Editing a minibinder against an Imm51 family immunity protein

The target is an Imm51 family immunity protein from Prevotella.

Target sequence: MGNIFKAIKKRLSKRQRPSDGNGGLDVVEDSPYYPFSFLTNDRGEYVLALYADVEYKQDVFEDHELPGNGYDWEKLAKEYISRELPEADEQIGFDSEADMFYAYSEDENVLKQFIMGLKETCEDDDKLASLVENIDKEKICYD

Starting binder sequence: SEEEEILKSQIRIVFDGQHDFRQRRKEKKKKKKKKGKESEEEEELDRMIDRIFKSLLKYLLRRLREVRKKQNQ

The two are predicted to dock like this:
């Protein structure tokens, strides 16, 4: 027990670079990724987030008796990747929670291609409904 | 706002730390040091540290959301 905490402290206390400022963080709601937030440290880390309380496309999730939370969006994202962007499967990671969809990658172009395609799909009512129906079936299977 | 800029700076610091950690982790794997039980314990610790970085980033993103909502009221 003590060894684990000591090792964590050592790794956290190792060399720390000063911040060069906040370049690359997406803080504008009018970006092409709105309502998703796109964040980067401009050093090979890229994050895409969606807060559940934004309620983006909430009516479609509600029609399928889903809460439309971060976990639902993660399942939707994985289904989209499976159908339309399978080459991204191993390049995009997820770590979502109920209040936040969270995706990350070391490949900027893959993550941008993913979100632009996902948003285009979400704006097509028939395609979005098809994706949501599929995650509803997966929920039933696990119960 | 000043609070928003502080949070963005904190996010950058955590992002940079996560990147540095991941690069060091990749270097250890290339060198293939420490086989056996010590290697498994080190990998488990590295996975825990990586989860801590992601958790911290999400916490700061929640704080940023809260600050922005307050400013838009």

None of these binders has been made or tested; all structures and binding effects are predictions.

Round 1 applies I49->D and R62->H to the binder's second helix. Provided these edits are present, the binder's hold is predicted to loosen greatly. The variant cannot be placed reliably on the target. In the parent sequence, I49 makes no lasting contact, while R62 forms salt bridges with target E97 and D99. Histidine is shorter and mostly uncharged, so it probably cannot replace arginine there, although either edit could be responsible. Both are discarded.

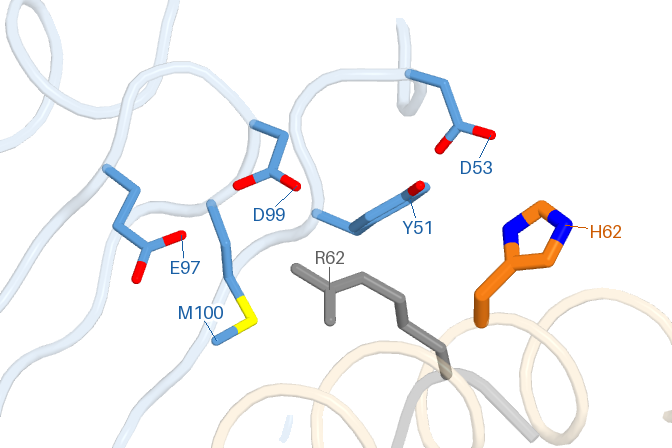
R62->H near target D53, E97 and D99, with the old side chain gray, the new one orange and target residues blue. Dashes in these pictures mark polar contacts in a single prediction; the text counts only contacts that most of the models share.

Round 2 combines E5->Y in the first helix with L61->V and R68->P in the second. What happens to predicted binding is that it falls sharply. Binder position 5 stays off the interface. L61 packs against target L39, Y51, M100 and Y102, whereas the shorter valine only grazes the surface. Proline gives up the contact with target V27 and may distort the helix. The binder shifts, and the parent sequence stands.

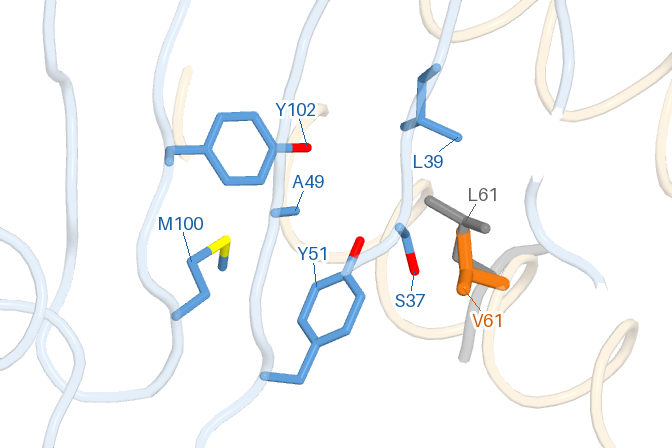
L61->V among target L39, Y51, M100 and Y102.

In the round 3 variant, with H19->A in the first helix and K58->I in the second, the modelled hold is much weaker. Alanine loses the hydrogen bonds from binder H19 to target E45 and the R43 backbone. Isoleucine packs against target Y51, D99 and M100, but cannot keep the lysine's salt bridges to D95 and E97. Losing polar anchors on both helices may explain why the binder shifts. Neither edit is kept.

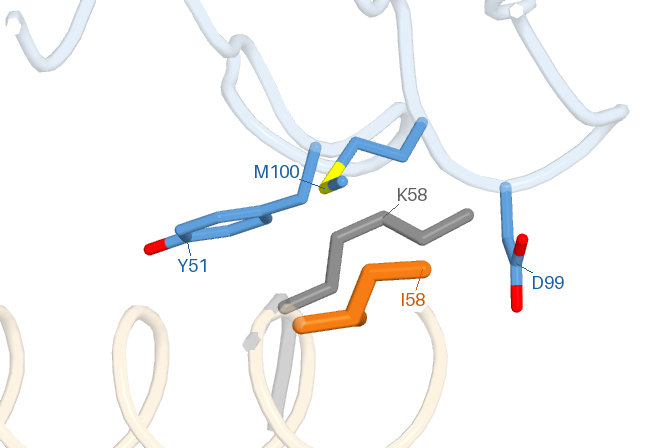
K58->I near target Y51, D99 and M100, with the old binder overlaid on the new pose.

Round 4 introduces R24->K in the first helix and L57->F in the second. With these present, the hold is expected to loosen greatly, and no dependable pose emerges. Binder R24 has no lasting contact and L57 only brushes target Y102. A phenyl ring might crowd that spot, but the contacts do not establish a cause. The parent sequence stays.

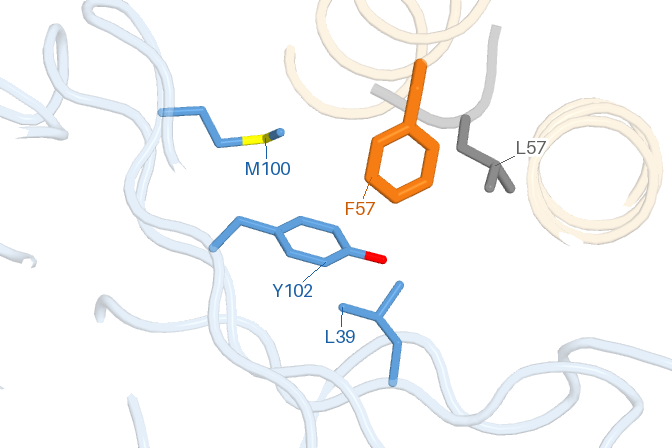
L57->F near target L39, M100 and Y102.

Round 5 pairs F15->L in the first helix with R51->K in the second. Predicted binding goes up. Leucine retains the packing against target L39, N41 and V47 while giving up T40 and E45, and the new lysine lightly meets target E97. The smaller side chain at 15 may let the helices settle differently against the target's strands, though neither edit is tested alone. In the shifted pose, binder K54 reaches target M100 and Y102, and K58 pairs with target D53. This variant becomes the parent sequence.

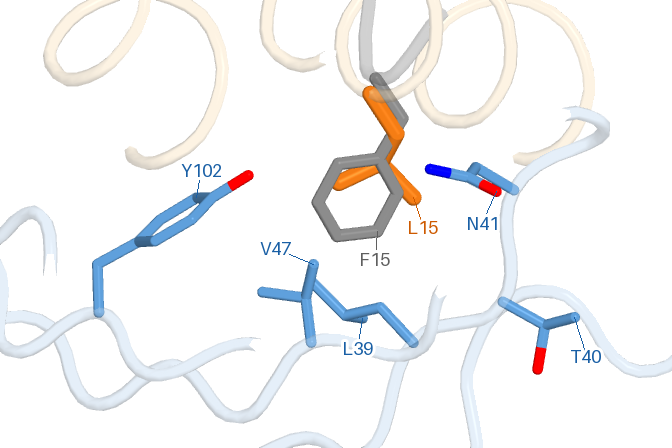
F15->L beside target L39, N41 and V47, with the old binder overlaid on the new pose.

In the round 6 variant, with I11->A in the first helix and D50->S in the second, the computed hold is about the same. Alanine loses packing against target V28 and only skims L25. Serine removes a negative charge near target D95 and hydrogen-bonds to E97. The effects may cancel, or both may be small. Neither edit is carried forward.

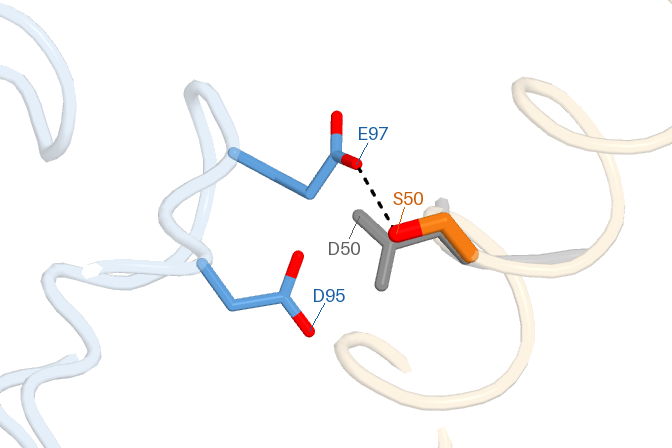
D50->S near target D95 and E97.

Round 7 places K51->Y and K58->R in the second helix. Provided both are present, the hold is predicted to loosen. Tyrosine, like the lysine before it, makes only glancing contact with target E97, and it gives up a positive charge beside an acidic loop. Arginine at 58 keeps the packing on target Y51 but switches its salt bridge from D53 to D99. These contacts do not clearly explain the decline, and the edits are dropped.

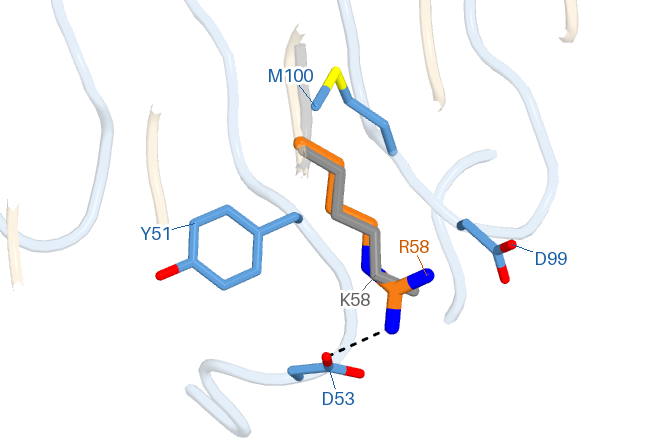
K58->R near target Y51, D53 and D99, with the old binder overlaid on the new pose.

Round 8 makes D16->R and R22->F in the first helix and K54->F in the second. Modelled binding goes down. In the parent sequence, D16 forms a salt bridge with target R43, R22 with E45 and D95, and K54 with D95. The variant binds in a different pose, with the new arginine on target V28 and both phenylalanines against L39. The lost charge pairs probably help set the binder's orientation. The parent sequence is retained.

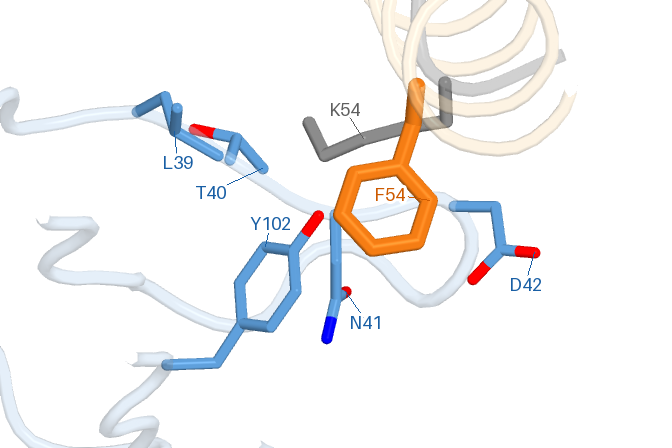
K54->F near target L39, N41, D42 and Y102, with the old binder overlaid on the new pose.

In the round 9 variant, with Q18->Y and D20->W in the first helix and R65->I in the second, the predicted hold is far weaker. Tyrosine still packs on target Y102, without the glutamine's hydrogen bond. Tryptophan loses the salt bridge to target R43. Isoleucine merely grazes target V27, whereas arginine pairs with D30 and hydrogen-bonds to S37 and the P35 backbone. These combined polar losses plausibly account for the result, and all are rejected.

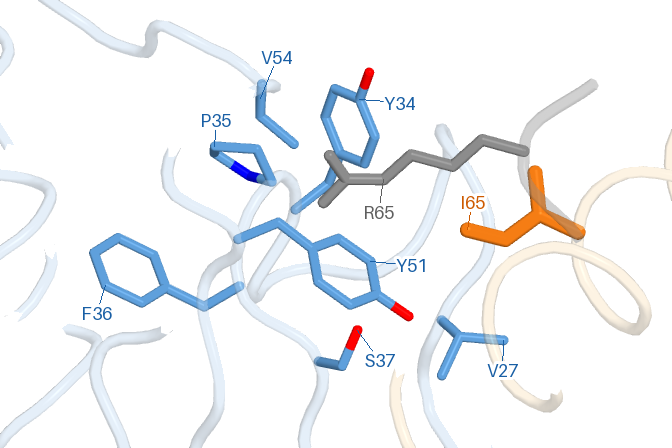
R65->I near target V27, Y34, P35 and S37.

Round 10 trims the second helix with L64->A and R65->G. With these edits, the hold is expected to loosen. Alanine loses the leucine's packing on target V28, and glycine removes the whole network around binder R65 while probably weakening the helix. Binder R68 picks up the salt bridge to target D30 as the pose shifts, apparently without making up the loss. The parent sequence stands.

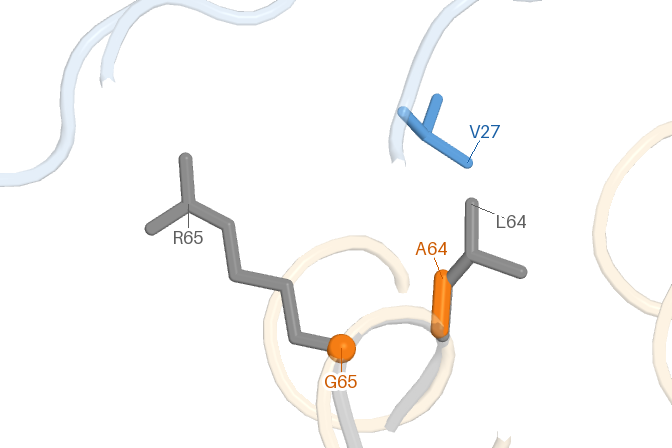
R65->G and L64->A near target V27, with the old binder overlaid on the new pose.

Round 11 combines I11->V and R12->Y in the first helix with L61->N in the second. Predicted binding drops steeply, and the variant has no trustworthy placement. In the parent sequence, I11 packs on target V28, R12 pairs with D42, and L61 lies against S37 and Y51. Since round 6 tolerates even alanine at 11, suspicion falls more on the lost arginine or the polar asparagine at a hydrophobic contact. None is kept.

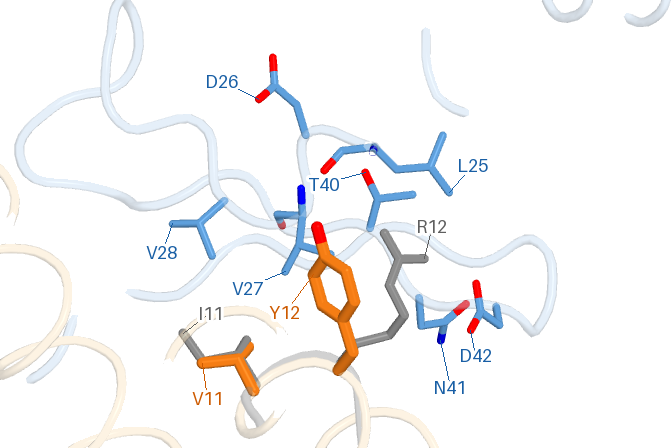
R12->Y and I11->V near target L25, V28 and D42, with the variant overlaid on the earlier pose.

In the round 12 variant, with Q18->M in the first helix and L57->Q in the second, the computed hold is much weaker. The complex cannot be modelled with confidence. Methionine cannot make the hydrogen bond from binder Q18 to target Y102, and glutamine puts an amide where L57 packs against target L39, M100 and Y102. Together with round 4, this suggests that position 57 is sensitive to both shape and polarity. The edits are discarded.

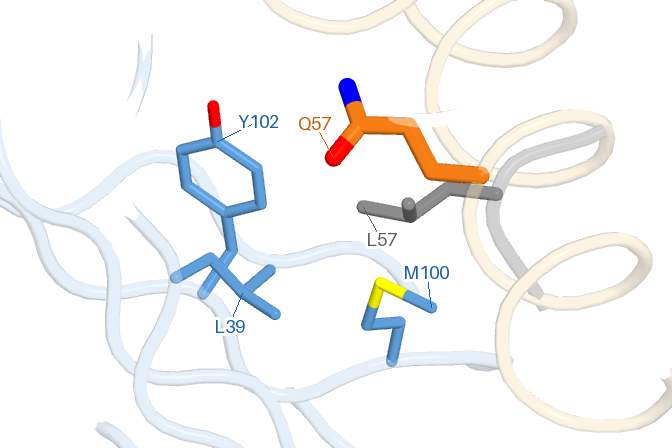
L57->Q near target L39, M100 and Y102, with the variant overlaid on the earlier pose.

Round 13 introduces K8->R and Q18->I in the first helix and R68->I in the second. Provided these are present, the hold is predicted to tighten. Where lysine only brushes target D26 and V27, arginine packs on N22 and L25 and hydrogen-bonds to the N22 backbone. The isoleucines give up hydrogen bonds but pack against target Y102 from position 18 and V28 from position 68. Nonpolar side chains seem to suit those partners, though the credit belongs to the set, which gives the new parent sequence.

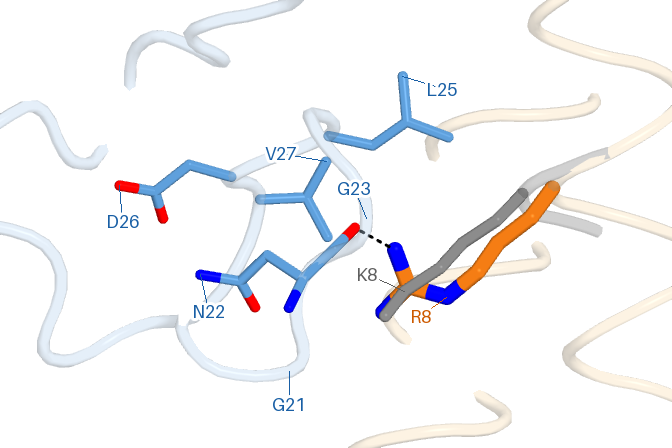
K8->R near target N22, L25, D26 and V27.

Round 14 makes R12->M and D16->N in the first helix. What happens to modelled binding is that it stays about level. Methionine leaves target G23 and L25 to pack on N41 and D42. Asparagine loses the salt bridge to target R43, but replaces a like-charge encounter with D42 by a hydrogen bond, which may be an even trade. The parent sequence stays.

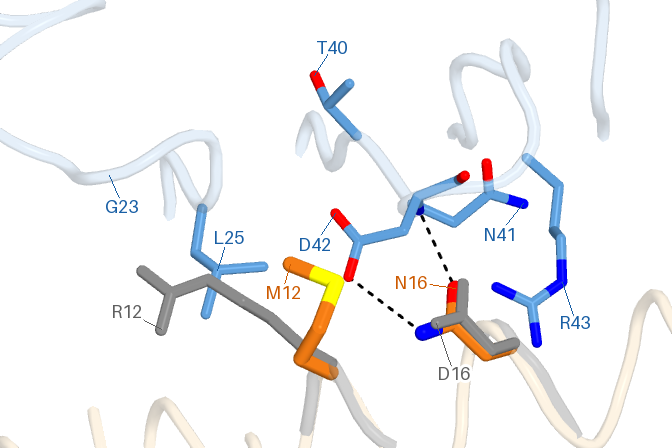
D16->N and R12->M near target L25, N41, D42 and R43.

In the round 15 variant, with I18->A and R22->K in the first helix and I68->F in the second, the predicted hold is far weaker. Alanine no longer reaches target Y102. Lysine keeps the salt bridge to target E45 but loses the one to D95 and the hydrogen bond to Y104. Phenylalanine packs on both target V27 and V28, so the first-helix losses are the likelier cause. All are dropped.

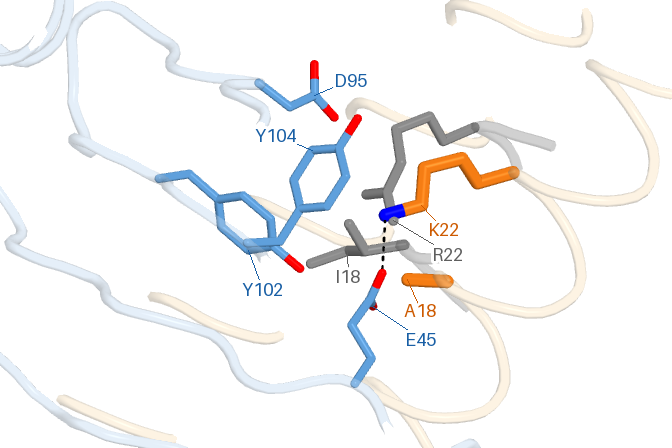
R22->K and I18->A near target E45, D95, Y102 and Y104.

Round 16 combines R22->Y in the first helix with K51->R and I68->K in the second. With these present, the hold is expected to loosen greatly, and no reliable pose is found. Tyrosine cannot bridge target E45 and D95 as binder R22 does. Arginine preserves the charge beside target E97, while lysine adds one beside V28. Earlier parent sequences tolerate arginine at both 51 and 68, which points tentatively to position 22. The parent sequence stands.

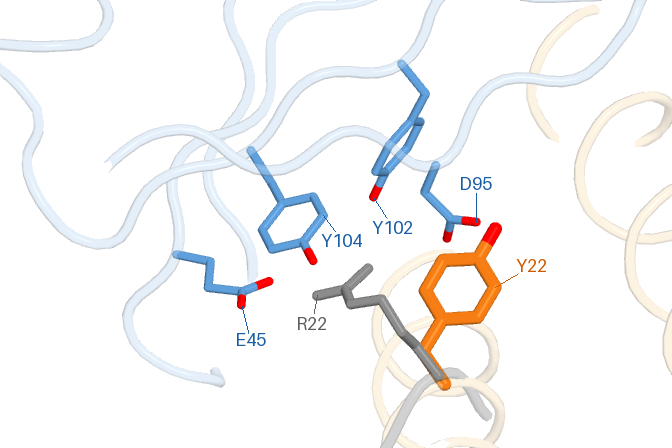
R22->Y near target E45, D95 and Y104, with the variant overlaid on the earlier pose.

Round 17 applies D50->S and K58->I to the second helix. Predicted binding stays roughly put. Serine again relieves a like-charge pairing and hydrogen-bonds to target E97. Isoleucine loses the salt bridge to target D53, but keeps the packing on Y51 and D99 and adds M100. Lysine at 58 is thus dispensable here, so the decline in round 3 may reflect H19->A or that earlier pose. Neither edit is kept.

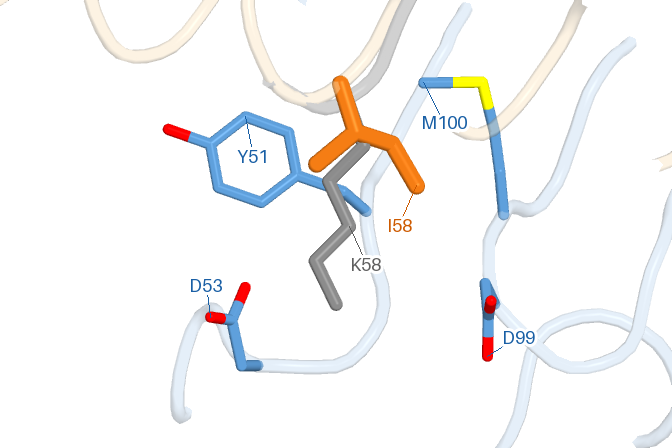
K58->I near target Y51, D53, D99 and M100.

The best design is the round 13 variant, which carries K8->R, F15->L, Q18->I, R51->K and R68->I. It has a confidently modelled interface and is predicted to bind better than the starting binder.

Final binder sequence: SEEEEILRSQIRIVLDGIHDFRQRRKEKKKKKKKKGKESEEEEELDRMIDKIFKSLLKYLLRRLREVIKKQNQ

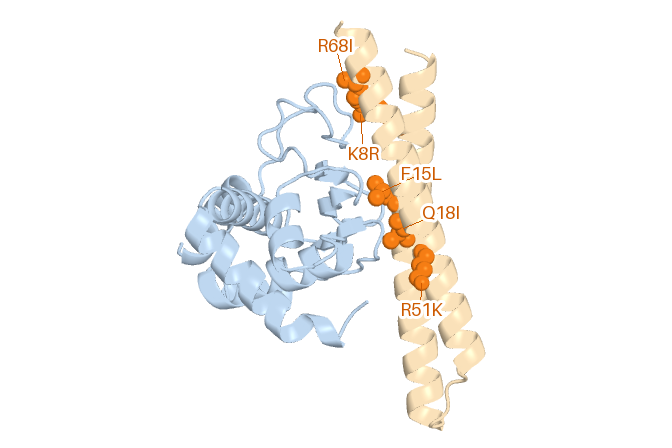
The final complex, with the target pale blue, the binder pale orange and side chains that differ from the start as orange spheres.

The predictions favor an aliphatic center on the binder, with L15, I18, L57 and L61 covering target L39, V47, Y51, M100 and Y102. Around it they favor long, positive side chains: binder R22 between target E45 and D95, K54 against D95, R62 against D53, and R65 hydrogen-bonding to S37 and the nearby backbone. Binder H19 and D20 meet target R43, while R8 and I68 engage the loop from target N22 to V28. Binder positions 11, 12, 16, 50 and 58 tolerate some substitutions. Although edits are only tested in groups, the predictions argue against replacing the leucines at 57 and 61, stripping away the surrounding charge pairs, putting proline or glycine in the second helix, or exchanging R22 even for lysine.